The target is a YjgF-like protein from leotiomyceta.

Target sequence: MLLRFTQSQAIKSPGHVWLSGQIPADAEGNLIKGSMTEQAQAIIKNTEAILLEAGSSLEYVVKVVVYVKDAKVMPEFAAVYDPAFPHKPARSMVEVSSLPAGVDIQVDFIAVTMSPNL

Starting antibody Fv, with HC and LC each numbered sequentially from its first residue: VH: EVQLVESGPALVKPTQTLTLTCSFSGFSLSTGILQISWIRQPPGKALEWLALIALLKYSDYITYSSSLKTRLTISKDTSKSQVVLTMTNMDPVDTATYYCARVYRRADEGILALDLWGRGTLVTVSS VL: QPVLTQPPSASGTPGQRVTISCSGSSSNIGSGAVSWYQQVPGTAPKLLIYGNSKRPSGVPDRFSGSKSATSASLAISGLQSEDEADYYCAARSSDSKFSIVFGGGTKLTVL

Computed backbone of the complex, before any changes:
Amino acid sequence: MLLRFTQSQAIKSPGHVWLSGQIPADAEGNLIKGSMTEQAQAIIKNTEAILLEAGSSLEYVVKVVVYVKDAKVMPEFAAVYDPAFPHKPARSMVEVSSLPAGVDIQVDFIAVTMSPNL
Amino acid sequence: EVQLVESGPALVKPTQTLTLTCSFSGFSLSTGILQISWIRQPPGKALEWLALIALLKYSDYITYSSSLKTRLTISKDTSKSQVVLTMTNMDPVDTATYYCARVYRRADEGILALDLWGRGTLVTVSS
Amino acid sequence: QPVLTQPPSASGTPGQRVTISCSGSSSNIGSGAVSWYQQVPGTAPKLLIYGNSKRPSGVPDRFSGSKSATSASLAISGLQSEDEADYYCAARSSDSKFSIVFGGGTKLTVL
Repeated sequence: MLLRFTQSQAIKSPGHVWLSGQIPADAEGNLIKGSMTEQAQAIIKNTEAILLEAGSSLEYVVKVVVYVKDAKVMPEFAAVYDPAFPHKPARSMVEVSSLPAGVDIQVDFIAVTMSPNL
Repeated sequence: EVQLVESGPALVKPTQTLTLTCSFSGFSLSTGILQISWIRQPPGKALEWLALIALLKYSDYITYSSSLKTRLTISKDTSKSQVVLTMTNMDPVDTATYYCARVYRRADEGILALDLWGRGTLVTVSS
Repeated sequence: QPVLTQPPSASGTPGQRVTISCSGSSSNIGSGAVSWYQQVPGTAPKLLIYGNSKRPSGVPDRFSGSKSATSASLAISGLQSEDEADYYCAARSSDSKFSIVFGGGTKLTVL
């Protein structure tokens, strides 16, 4: 079950898009309880769609903060994350005691907007 | 230059499923996001938007006309540089020229426009 | 029934200025930018105006667009015989995610 937040999925400011924390969920909002690989894939998939709606894309992500309950999952997360972000945005990792809905991972993303004219 | 070409049958029978293909070229999916819409136009009548797909790497971003959504499916085959539209339960009123078009979007300015159109393909549904 | 309302026809003589109106609602023109399309009979539509008033490269500056509240207008100055075509307005609708609504079209005749 996806947690319902009383906040936007993303907020725009001049040139920037600020995403709400991403937790692993399917298209219906149900939590993904599988491997860290499956959880990371779900986060990236959902983030891609949110960024498109906000006028951005994965290649325009500039800052990432990863919150995990156990830092030992980071190599498995990175194996999915690294190919999706070849431009290597600034990234921090924080190990925390708990996360909303008891998830094992949450990720914050900040991106810049795309600006092509016709 | 990006180019779009529609293909599909010129004639279908009532109740059959129509399958249309939009072939695109001149665009690298590794460096950007292509967004494609389908639009139809019955002979002598107005344009009607049908569906949109964004060709994302990890997800499918898809929307449909609310009045036709139960009859429409849009998909991508990026290995063939194609977008495919299916429309079920065809009826003579569905006779139209079907176009695919590229979507230009600037969400920060509320812009959504169809900046490149294919030539269109006429589909006649027999009576 | 088209969601946006346009006059079914318009006419003018060469050299004159013609305007074509497009009327919508707060859920479409009132919340998103308008685009205009020119369709010469027998051909595909061509983008003429986007973002209410912007012209893509290659569109002459005698074509201009404007928007006020829930209505939009296309103006063609210095009317020419090749401007004889159908003209459609379009807007994004906020009633659904990423939907486009069109006007019924205006047939412009150059007398």

Every structure and every binding effect described here is computed; none has been measured.

The first design carries three mutations on the starting antibody, which serves as the template: HC Y58P, HC Y104R and LC Y50F. In the template, HC Y58 packs on target I44, E48, L58 and A84, and its backbone H-bonds to E48. The side chain of HC Y104 H-bonds to the backbone of P116 and packs on L118, which LC Y50 also contacts. Predicted binding is greatly reduced, and the template stands. The model no longer places the antibody with confidence, so no new contacts can be read. Losing the aromatic ring at HC 58 probably contributes, but the three effects cannot be separated.

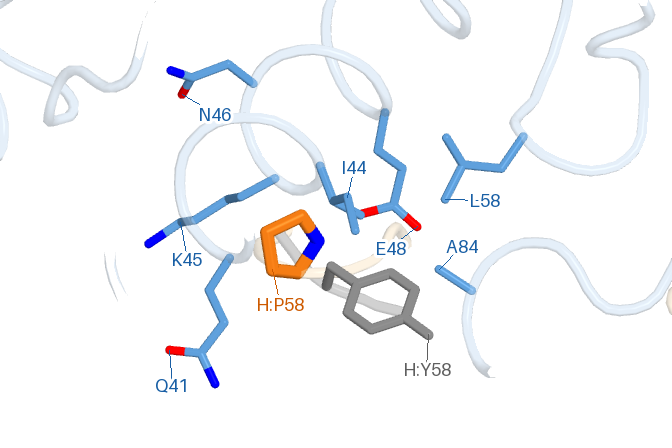
HC Y58P laid onto the template's pose, with the old side chain gray, the new one orange and target residues including I44, E48, L58 and A84 blue. Only one of the repeated predictions is pictured each time, with dashes for its possible hydrogen bonds; the text follows the consensus of the predictions, so the two can differ.

The next design combines HC Q35Y, HC R106Q and LC F98R. Template Q35 makes only slight contact with target L52, R106 packs on S115, and LC F98 brushes E53. The combination is predicted to be neutral, and the template is kept. Y35 now packs on L52, LC R98 forms a salt bridge with E53, HC D108 forms one with K12, and the side chain of HC S59 H-bonds to the backbone of K45. Against this, HC R105 loses its salt bridge with E53, S59 no longer packs on K45, and Q106 has little hold on S115. The gains and losses may simply offset one another.

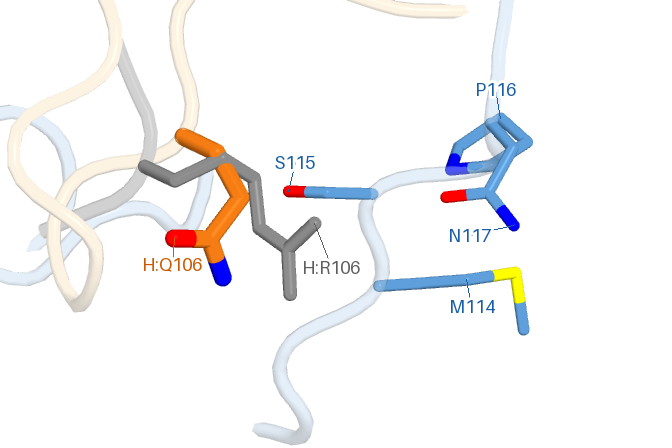
HC R106Q beside target residues M114, S115, P116 and N117.

HC Y58V, HC S59N and LC Y50I come together in the following design. Y58 and LC Y50 have the template contacts already described. HC S59 packs on target K45 and H-bonds to E48 through both its backbone and its side chain. The trio is predicted to be strongly deleterious, so none of it is carried forward. Again there is no reliable placement to inspect. Valine is smaller than tyrosine and has no ring, a likely handicap at HC 58, though the other two mutations may share the blame.

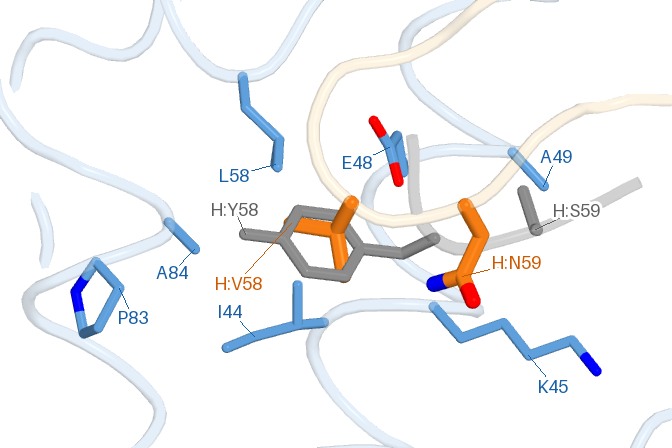
HC Y58V and S59N near target residues I44, K45, E48, L58 and A84.

Another design joins HC Q35W, HC S59R and LC Y50W, at three positions whose template contacts are with L52, with K45 and E48, and with L118. Predicted binding is weaker, and the template does not change. W35 packs on L52 and R59 forms a salt bridge with E48, but LC W50 has no lasting contact with the target. The antibody also shifts: HC I33 moves from L52 to M114, HC L56 leaves E48, and the backbone H-bond of HC K57 passes from E48 to E59. The larger side chains may not fit the original arrangement, so that a new charge pair comes at the expense of older contacts.

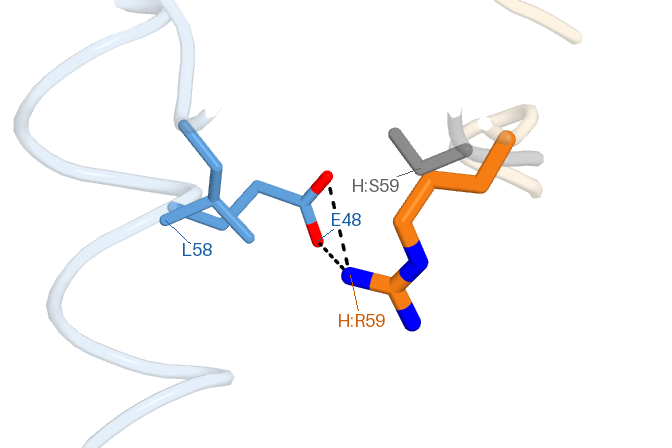
HC S59R near target E48 and L58, with the old binder laid onto the new pose.

HC Y61S is tested alone. Template Y61 packs on target L52 and H-bonds to E53. The mutation is predicted to destabilize the complex, and Y61 stays. S61 only grazes L52, the H-bond to E53 is gone, and neighbouring HC I33 also loses its packing on L52. Serine is probably too small to fill the space tyrosine occupies.

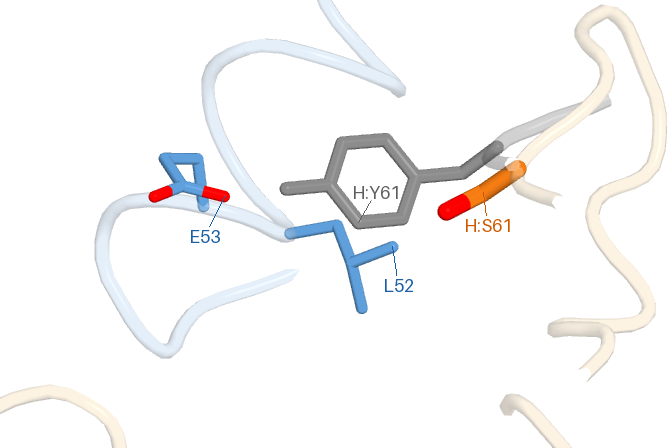
HC Y61S beside target residues L52 and E53.

HC Y58N is likewise a single mutation, at the tyrosine that packs on I44, E48, L58 and A84. Predicted binding is far weaker, and the template is retained. The antibody is not placed confidently, so the lost contacts cannot be traced one by one. Asparagine is polar and much smaller than tyrosine, and it likely cannot replace the ring's packing.

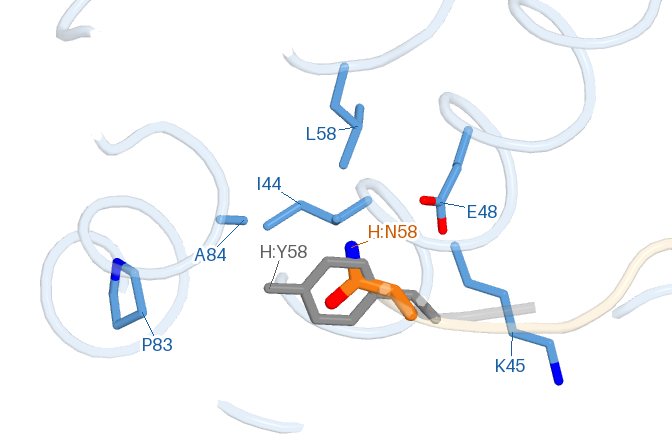
HC Y58N near target residues I44, K45, E48, L58, P83 and A84.

HC L56K replaces a leucine that packs on target E48 and L52. The mutation is predicted to be severely deleterious, and L56 remains in the template. No dependable pose emerges. Lysine could in principle attract E48, yet placing a charge where leucine meets L52 probably costs more than it returns.

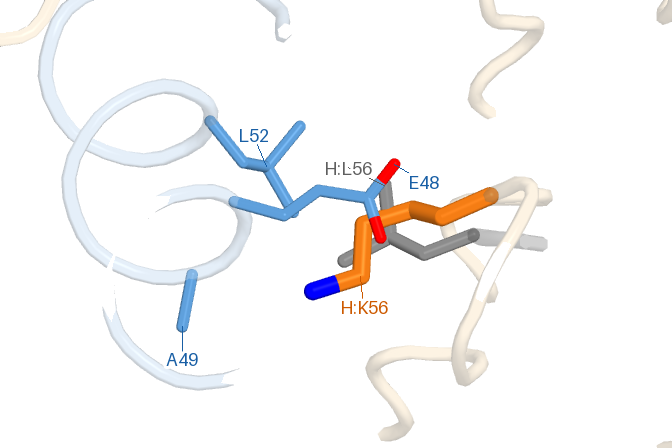
HC L56K beside target residues E48, A49 and L52.

One design carries HC Y58P, HC R106N and LC D95E. Y58 and R106 have their template contacts, R106 with S115, while LC D95 has no steady contact with the target. Predicted binding is sharply reduced, and the template holds. The model gives no trustworthy placement. The missing tyrosine ring is again a plausible cause, but this design does not isolate it from the other two mutations.

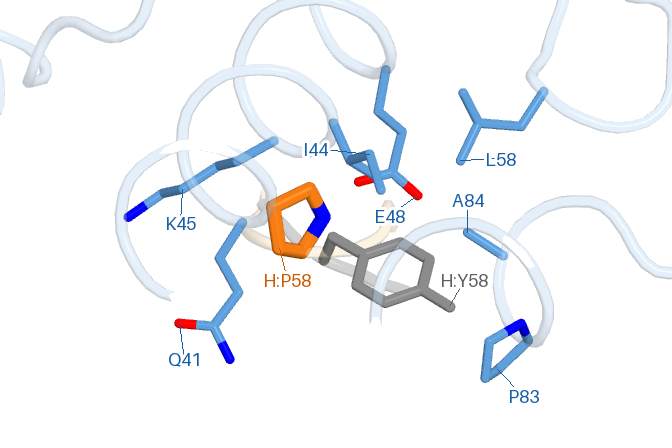
HC Y58P laid onto the template's pose, near target residues including I44, E48, L58 and A84.

LC F98Y adds a hydroxyl to a phenylalanine that only brushes target E53. Predicted binding is essentially unchanged, so the template keeps F98. Y98 H-bonds to E53 and packs on it, and HC Y61 gains packing on A49, but HC R105 loses its salt bridge with E53. One polar contact with E53 seems to be traded for another.

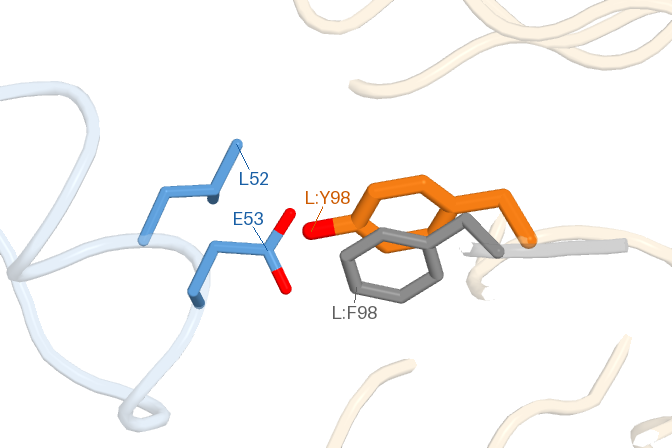
LC F98Y beside target residues L52 and E53.

HC S59P, HC A107V and HC D108N are combined next. S59 packs on K45 and H-bonds to E48 through backbone and side chain; A107 lies lightly against K12, E53, A54 and G55; D108 lightly touches K12. The combination is predicted to destabilize the complex strongly, leaving the template as it was. No confident placement remains. Proline lacks serine's hydroxyl, which may weaken the hold on E48, but the separate contributions are unknown.

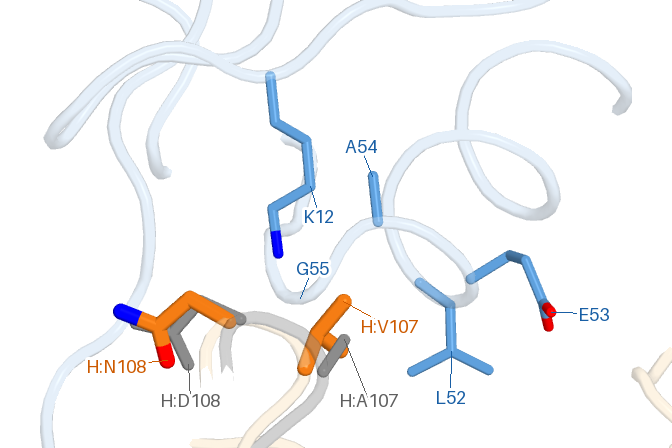
HC A107V and D108N laid onto the template's pose, near target residues K12, L52, E53, A54 and G55.

HC Y58I puts a branched hydrophobic side chain in tyrosine's place. The mutation is predicted to be deleterious, and Y58 stays. I58 still packs on I44, E48 and A84 and keeps the backbone H-bond to E48, and HC A54 gains packing on L52. What disappears is the contact with target L58. Hydrophobic character alone therefore seems insufficient without the larger aromatic ring.

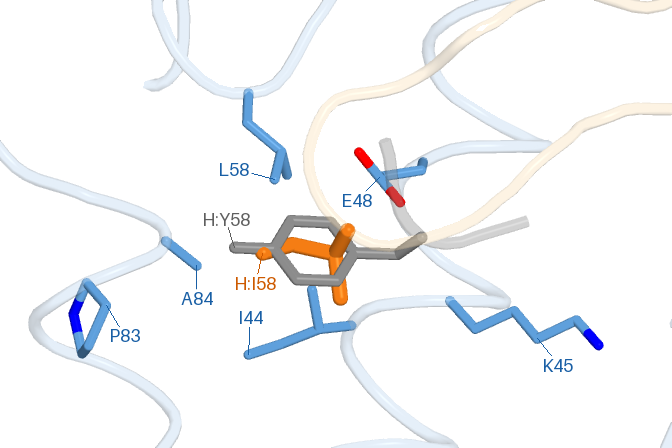
HC Y58I near target residues I44, K45, E48, L58, P83 and A84.

HC R105H affects an arginine that forms a salt bridge with target E53. Predicted binding is improved, and H105 enters the template. H105 itself makes only light contact with L52, E53 and G55. Elsewhere, HC A54 packs on L52, HC Y61 on A49 and LC K97 on E53. Histidine's smaller size may allow this closer packing, though the contacts do not fully explain the gain.

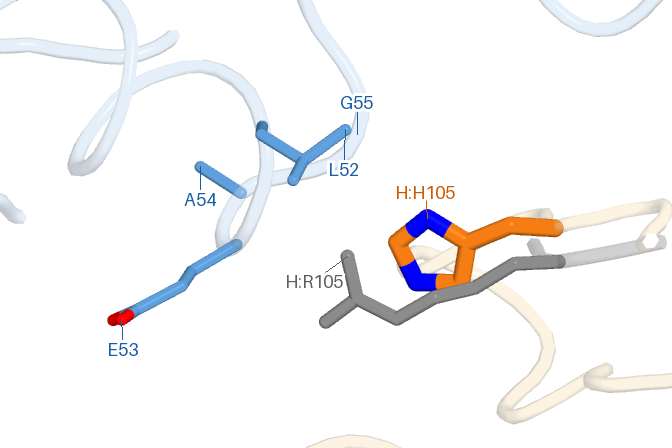
HC R105H beside target residues L52, E53, A54 and G55.

With H105 in place, HC S59Y replaces the serine that packs on K45 and H-bonds to E48. Predicted binding is much weaker, and S59 is retained. The antibody loses its confident placement. A bulky aromatic side chain is probably too large for a site where a small polar one sits against K45 and E48.

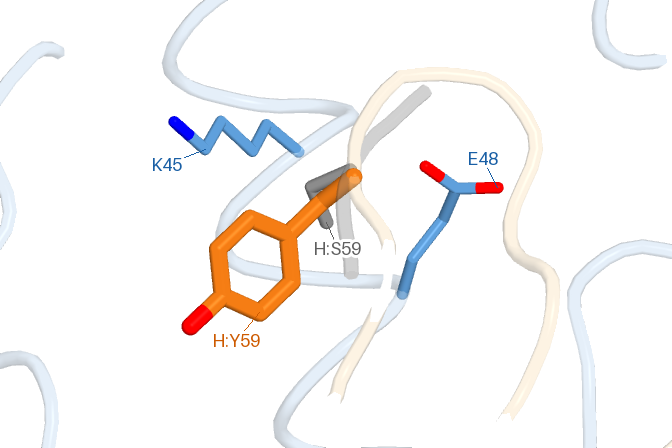
HC S59Y beside target residues K45 and E48.

HC Q35K, HC D108E and LC S31A are then made together. Q35 lightly touches target L52, D108 lies near K12 and S115 without firm contact, and LC S31 has no steady contact. The trio is predicted to be beneficial, and all three mutations join H105 in the template. K35 packs on L52, the side chain of E108 H-bonds to the backbone of G15, and LC A31 still has no steady contact. Glutamate keeps aspartate's charge but is longer, which may help it reach G15. The gain belongs to the combination, since no design separates its parts.

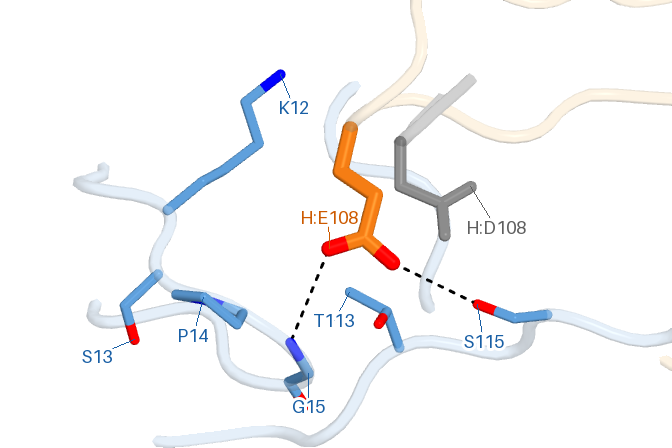
HC D108E near target residues K12, S13, P14, G15, T113 and S115.

On this updated template, a further design carries HC Y58N, HC D115F and LC F98H. Y58 keeps its packing on I44, E48, L58 and A84, D115 packs on L118, and LC F98 now packs on L52 and E53. Predicted binding is drastically reduced, and the template is unchanged. No reliable pose is available. Y58N alone had a similarly large effect on the earlier template, so it may account for much of the loss; D115F and F98H cannot be judged here.

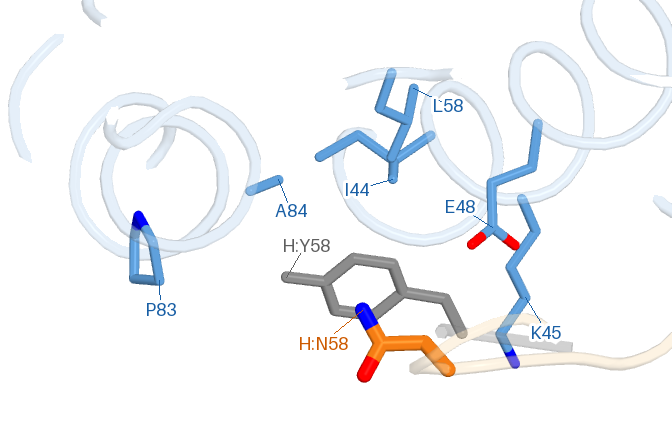
HC Y58N laid onto the template's pose, near target residues I44, K45, E48, L58, P83 and A84.

The best design overall is therefore the starting antibody with HC R105H, HC Q35K, HC D108E and LC S31A, and its predicted binding is far stronger than the starting antibody's.

Final design, HC then LC: VH: EVQLVESGPALVKPTQTLTLTCSFSGFSLSTGILKISWIRQPPGKALEWLALIALLKYSDYITYSSSLKTRLTISKDTSKSQVVLTMTNMDPVDTATYYCARVYHRAEEGILALDLWGRGTLVTVSS VL: QPVLTQPPSASGTPGQRVTISCSGSSSNIGAGAVSWYQQVPGTAPKLLIYGNSKRPSGVPDRFSGSKSATSASLAISGLQSEDEADYYCAARSSDSKFSIVFGGGTKLTVL

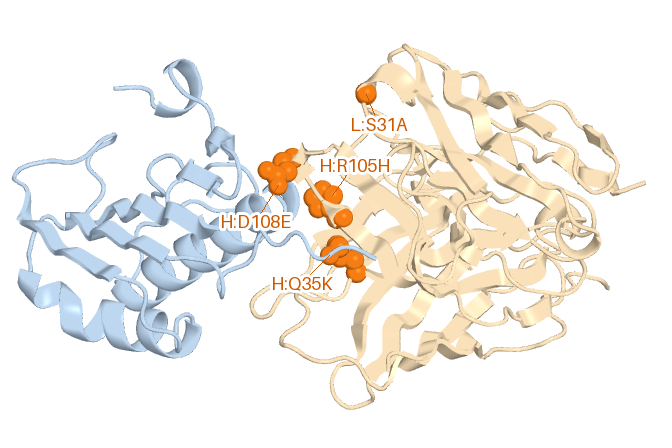
The whole final complex, with the target pale blue, the binder pale orange and the side chains that differ from the start shown as orange spheres.

For this target, the predictions favor an HC-centred interface on the helical residues I44 to A54 and nearby L58. HC 58 calls for tyrosine: asparagine and isoleucine are both predicted to be worse on their own, and proline and valine appear only in combinations that fail badly. HC 59 favors a small polar side chain beside K45 and E48. Tyrosine alone is strongly unfavorable there, while arginine, asparagine and proline occur only in weaker combinations. HC 56 favors a hydrophobic side chain against L52 rather than lysine, and HC 61 favors tyrosine, which reaches both L52 and E53, over serine.

Contacts with E53 are more adaptable. Histidine is preferred to arginine at HC 105 despite the lost salt bridge, and tyrosine at LC 98 is neutral. At HC 35, lysine belongs to an improved combination, whereas tyrosine and tryptophan do not, although all three pack on L52; that contact alone is no guarantee. Glutamate at HC 108 is promising for reaching G15, but its separate value is untested.

At the target's C-terminal end, the final model has HC Y104 and LC Y50 on L118 and HC R106 H-bonding around S115 to N117. These contacts seem worth preserving, though replacements there were tested only in combinations. Above all, the predictions advise against giving up the HC 58 ring, adding bulk at HC 59 or placing a charge at HC 56 to gain a single new polar contact.